Tuning a nanobody against chorismate mutase

The target, chorismate mutase: MSKLRGVRGATTVTLNEKSEILTATAELLREMVRKNGIETDDIASAIITMTEDLDAVFPAQAAREFLKWEHVPLMCAKEISVEGSLKCCIRVMLHINTDKSPHEIQHIFQREAVRLRPDLVKE

The starting binder, a nanobody: QVQLQESGGGLVQAGGSLRLSCAASGRTLSIYATGWYRQAPGKERELVATIFSDGDTMYADSVRGRFTIARDNAKNTVYLQMNSLNPEDTAVYYCNARPERGGILLSESYWGQGTQVTVSS

This is the structural model for those sequences.
């Protein structure tokens, strides 16, 4: 039975530049979709945040430009500033309709955001 | 670490075609996501296309249907076939590779030196 689930993702950039932000966001969204078998029509909403040090472009533009998310409701927001938190960070919350149980959802962490889940990048 | 060398740029008339090559040494590109970026004078560098380690691809909307990215593992080379070129495609094209571990893109990246593509009207 299909249910609504949240899928989290995070990535980073090195520079506050349009190309960097759009590339990193597109890569993250693609991987979130691929790893969870998500069809675009099953995405109920997407929320994309950036830390305050990023403002060169709306990251949601990546979804339209690279993934062709024409009808997915998208919202961009500023991430809250906490001392010591990861800088230059882009976070995504997807809400999807899926048959997967909560433990079957794969949350995606790329680039320096793998520090949020060191258990996923073992040496 | 991987070292990248682009080639295949040049001058071409609008409507024409070029094939860019990104030859790699040091490491096999099969464990990298390899992308082509371009930068026109006075503009920011932008992603054009990426081929991931599993062979999946991603394209900017501005080049979809005209450009094709492909990897030849035997030659350790990634190609960008550019068809139906227009003057707005004029730029320096850069190859970039980023390692993947367990399907996770890492923060390291390696750049080539770039190859000029000029499309005359």

The site is largely helical. The binder's CDR2 loop meets target Glu27, Arg30 and Arg34, its framework covers target Thr23 and Phe66, and its CDR3 reaches target Gln110 to Glu112. Numbering is sequential along each chain rather than by an antibody scheme. None of these binders was made or assayed, so structures and outcomes alike are predictions.

What happens when D56E lengthens an acidic side chain in CDR2?

Result: The candidate ranks worse than the starting design. Like Asp56, Glu56 lies against target Arg30 and forms a salt bridge with it, so the contacts do not explain the loss.

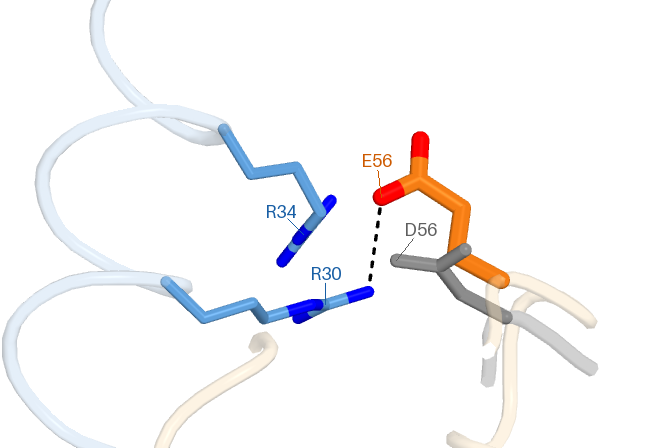
D56E beside target Arg30 and Arg34, with the old side chain gray, the new one orange and target residues blue. Dashes in these pictures mark polar contacts in a single prediction; the text goes by what most predictions agree on, which may be fewer bonds.

What does F52E, trading a CDR2 ring for an acid, do?

Result: It is predicted to be strongly deleterious. Phe52 rests on target Glu27 and Arg30, whereas the mutant cannot be placed reliably. Losing the ring's broad surface probably hurts, and Glu27 may repel the new charge.

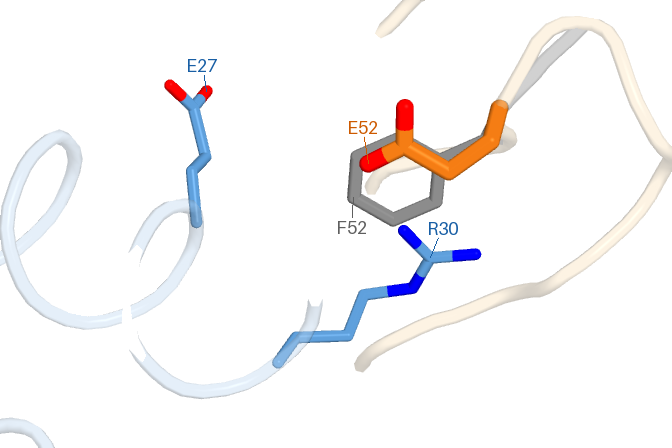
F52E overlaid on the earlier pose, with target Glu27 and Arg30.

How does D54A, also in CDR2, fare?

Result: It comes out far behind in the prediction. Asp54 forms salt bridges with target Arg30 and Arg34, which alanine cannot do, and no dependable binding mode emerges.

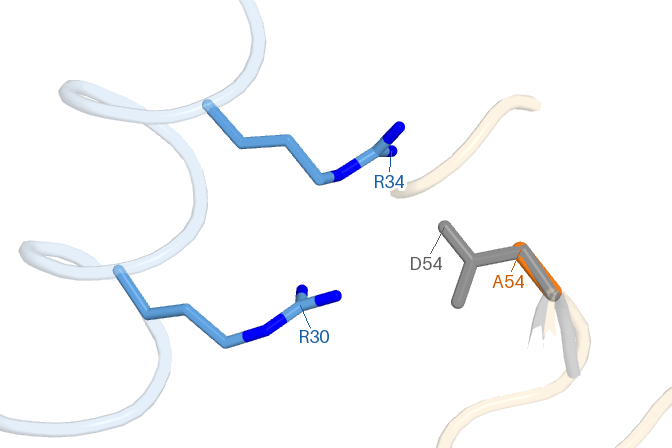
D54A overlaid on the earlier pose, with target Arg30 and Arg34.

What if L105D puts a charge into CDR3?

Result: The candidate ranks far worse. Leu105 touches target Glu27 and Gln110 while its backbone hydrogen-bonds to that of target Arg111. The mutant's placement is uncertain, plausibly because a carboxylate is a poor neighbour for Glu27.

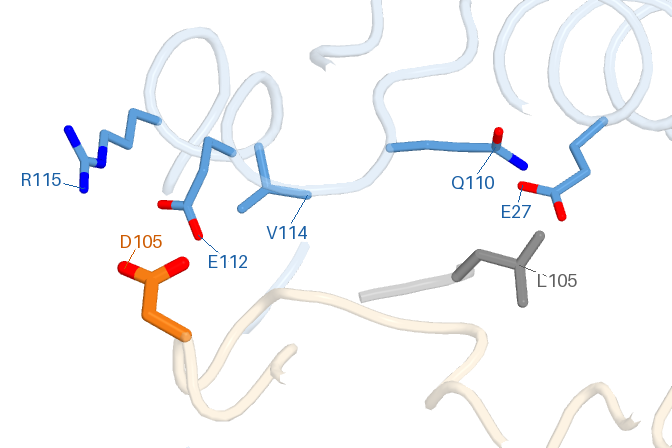
L105D overlaid on the earlier pose, with target Glu27, Gln110 and Glu112.

What comes of introducing aromatic rings in CDR2 and CDR3 with M58Y/R101F?

Result: The modelled interface deteriorates sharply. Met58 nestles among target Ala26, Arg30 and Phe66, while Arg101 only grazes target Glu123. The mutant has no convincing pose. A rigid tyrosine may not fit where flexible methionine does, but either mutation could be responsible.

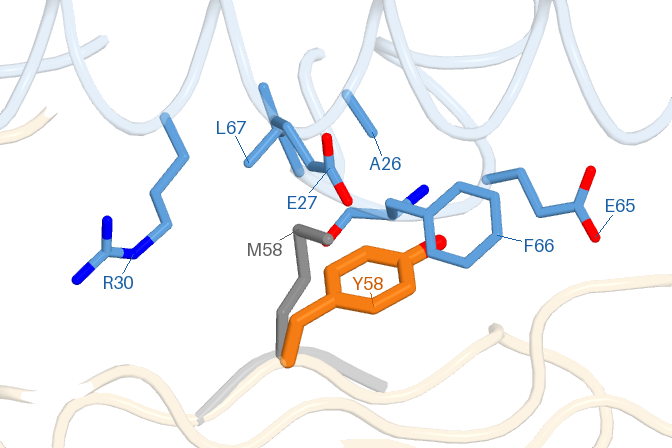
M58Y overlaid on the earlier pose, with target Ala26, Arg30 and Phe66.

How does D54E, the same charge on a longer side chain, compare?

Result: It ranks worse. Glu54 keeps the salt bridge to target Arg34 but loses the one to Arg30, and binder Glu100 now lies near the like-charged target Glu31. Reach seems to matter here as well as charge.

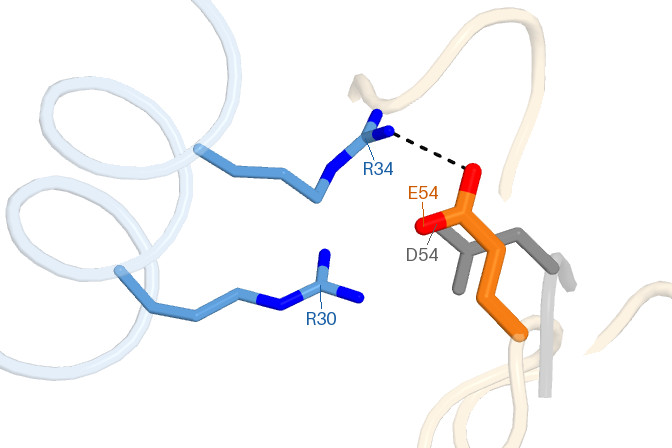
D54E with target Arg30 and Arg34.

What is the effect of a smaller, branched side chain in CDR3, L105V?

Result: It is predicted to be beneficial, and this candidate becomes the current lead. Val105 gives up target Gln110 but keeps the Glu27 contact and the backbone bond to Arg111. Binder Tyr37 gains a hydrogen bond to target Thr23, and binder Arg64 one to the backbone of target Phe66, while binder Arg45 loses its bond to target Ser19. Valine may let the framework settle differently.

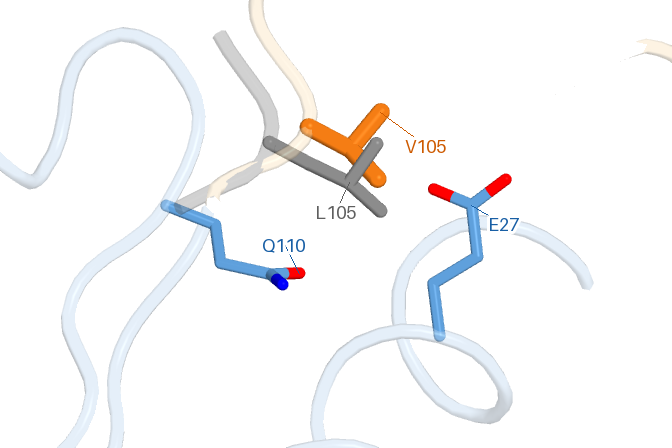
L105V with target Glu27 and Gln110.

What happens when S107T adds a methyl group to the current lead's CDR3?

Result: The candidate falls behind in the prediction. Ser107 sits against target Glu112 and hydrogen-bonds to it, whereas Thr107 merely brushes target Thr12, Thr14, Arg111 and Glu112. The methyl may push the hydroxyl out of position.

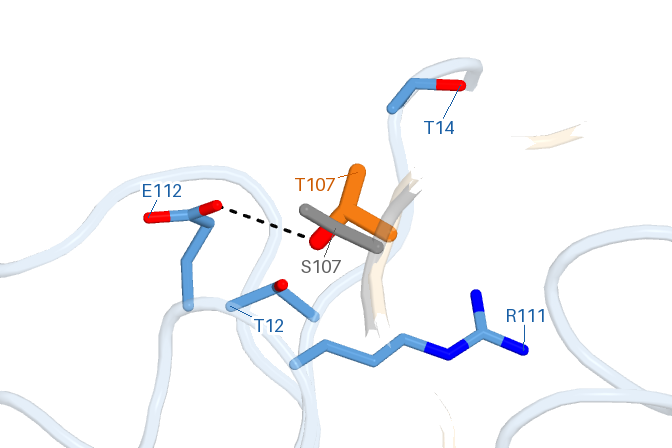
S107T with target Thr12, Thr14, Arg111 and Glu112.

How does F52L/L106A, shrinking side chains in CDR2 and CDR3, fare?

Result: It ranks far worse than the current lead. Phe52 covers target Glu27 and Arg30, while Leu106 hardly reaches target Arg111. The mutant cannot be positioned with confidence, and this candidate alone cannot separate the two effects.

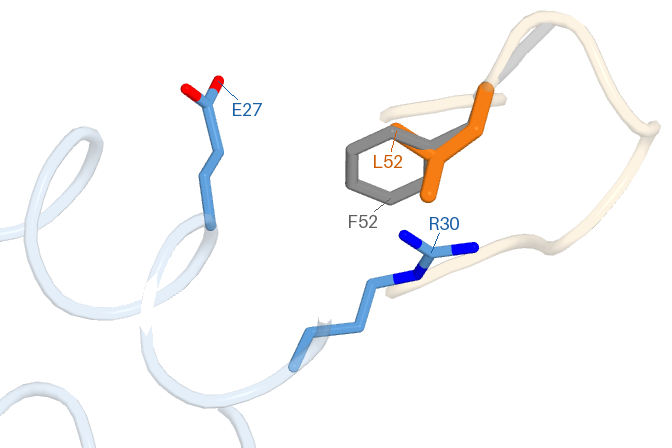
F52L overlaid on the earlier pose, with target Glu27 and Arg30.

What about a pair of isoleucines, M58I/V105I?

Result: Together they are predicted to be strongly deleterious. Ile58 loses methionine's packing against target Ala26 and Phe66, only skimming Ala26 and Arg30. Ile105 keeps valine's contacts and adds target Gln110. That suggests position 58 is the cause, though neither mutation is tried alone.

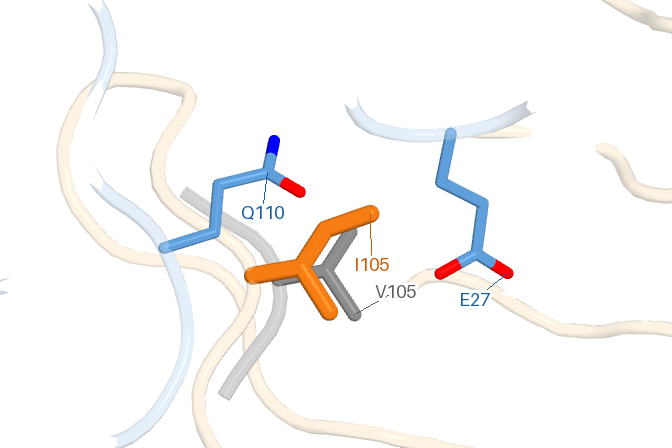
V105I with target Glu27 and Gln110.

What does exchanging an acid for a hydroxyl, D56T, do?

Result: The modelled interface deteriorates greatly. Thr56 hydrogen-bonds to target Arg30, but aspartate's salt bridge and packing are gone. A neutral partner appears insufficient for this arginine.

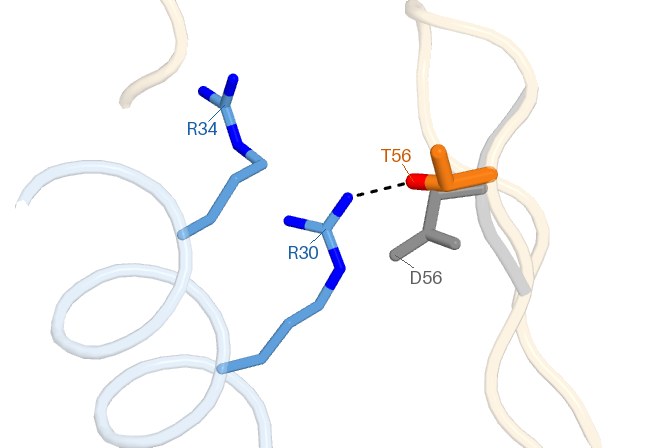
D56T with target Arg30 and Arg34.

Where does the hydrophobic substitution D54I rank?

Result: It ranks far below the current lead. Isoleucine cannot replace the salt bridges to target Arg30 and Arg34, and, as with alanine, no reliable pose is found.

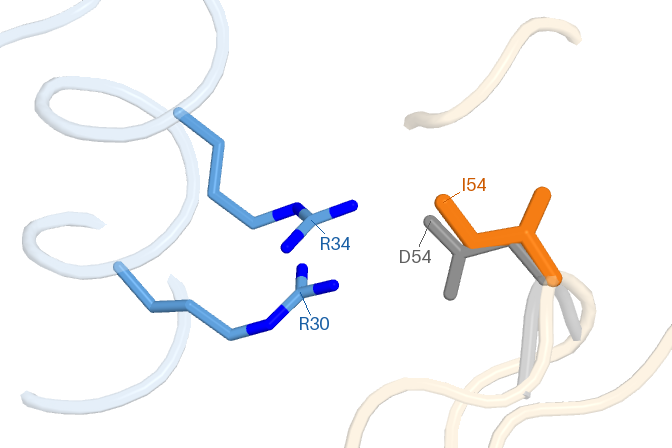
D54I overlaid on the earlier pose, with target Arg30 and Arg34.

What does L106A do by itself?

Result: It comes out far ahead in the prediction and joins L105V in the current lead. Ala106, like leucine, makes only glancing contact with target Arg111, but its neighbours gain. The backbones of binder Gly102 and Gly103 hydrogen-bond to target Lys35 and Gln110 respectively, and binder Val105 now leans on Arg111. Removing bulk probably lets CDR3 lie closer. This also implicates F52L in the earlier F52L/L106A loss.

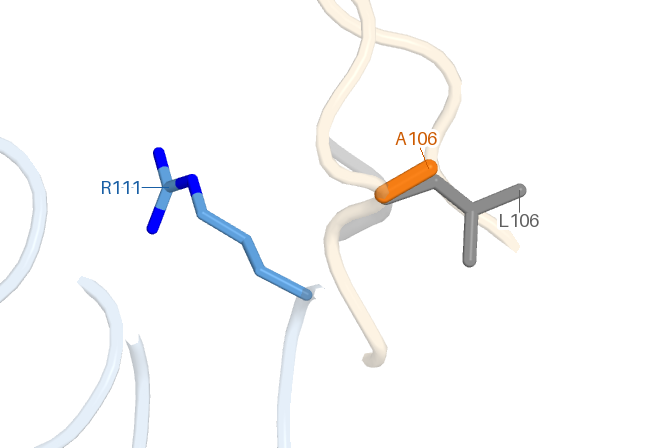
L106A with target Arg111.

What follows from changing CDR3's charges with R98Y/S107D?

Result: The candidate ranks far worse. Arg98 forms a salt bridge with target Glu27, despite lying near the positive target Arg111, and Ser107 hydrogen-bonds to the backbone and side chain of target Glu112. The mutant has no trustworthy placement. The lost salt bridge, an acid facing Glu112, or both could be the reason.

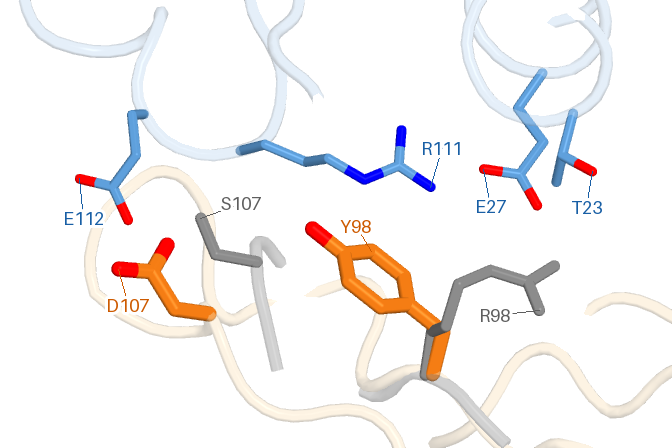
R98Y/S107D overlaid on the earlier pose, with target Thr23, Glu27, Arg111 and Glu112.

How does L29S/E108A, in CDR1 and CDR3, compare?

Result: The modelled interface improves, and both mutations enter the current lead. Neither position touches the target consistently, before or after, so the effect appears indirect and cannot be assigned to either. Binder Tyr32 now rests on target Glu27 and hydrogen-bonds to Glu31, and binder Met58 reaches target Leu67. Meanwhile, the backbone bonds from binder Gly102 and Gly103 disappear, as does the backbone pairing of binder Asp61 with target Glu65.

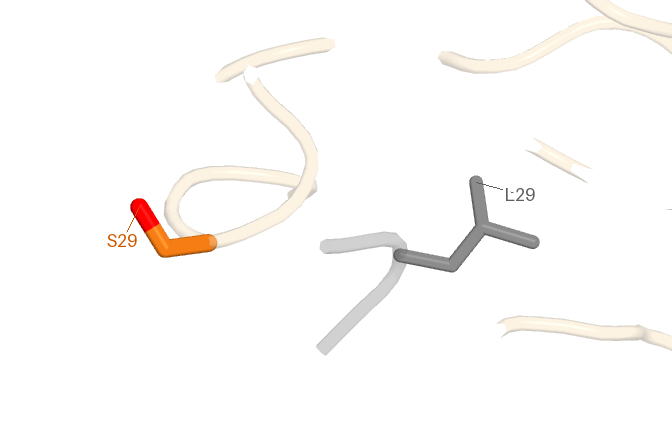
L29S with the old binder overlaid on the new pose and no target residue near enough to draw.

The best design overall carries L29S/L105V/L106A/E108A and ranks far better than the start, with a confidently predicted interface.

Its sequence: QVQLQESGGGLVQAGGSLRLSCAASGRTSSIYATGWYRQAPGKERELVATIFSDGDTMYADSVRGRFTIARDNAKNTVYLQMNSLNPEDTAVYYCNARPERGGIVASASYWGQGTQVTVSS

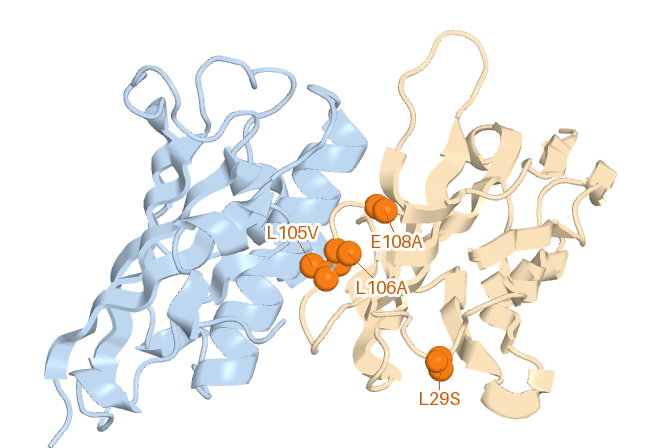
The final complex, with the target pale blue, the binder pale orange and the mutated side chains as orange spheres.

Against this target, the predictions favor a binder that meets target Arg30 with short acids, Asp54 and Asp56, and lays the ring of Phe52 over target Glu27 and Arg30. Binder Met58, Leu47 and Ala60 provide a nonpolar surface for target Phe66. In CDR3, the favored design pairs Arg98 with target Glu27, a compact Val105 with the backbone of target Arg111, and the small hydroxyl side chain of Ser107 with target Glu112. Alanine is preferred to leucine at binder position 106, showing that residues with little direct contact deserve attention too.

On the binder, the predictions disfavor lengthening or neutralizing either CDR2 aspartate, replacing the ring at 52 with glutamate or leucine, and placing an acid at 105 or threonine at 107. Replacing Met58 or Arg98 also looks risky, though that evidence comes only from paired mutations.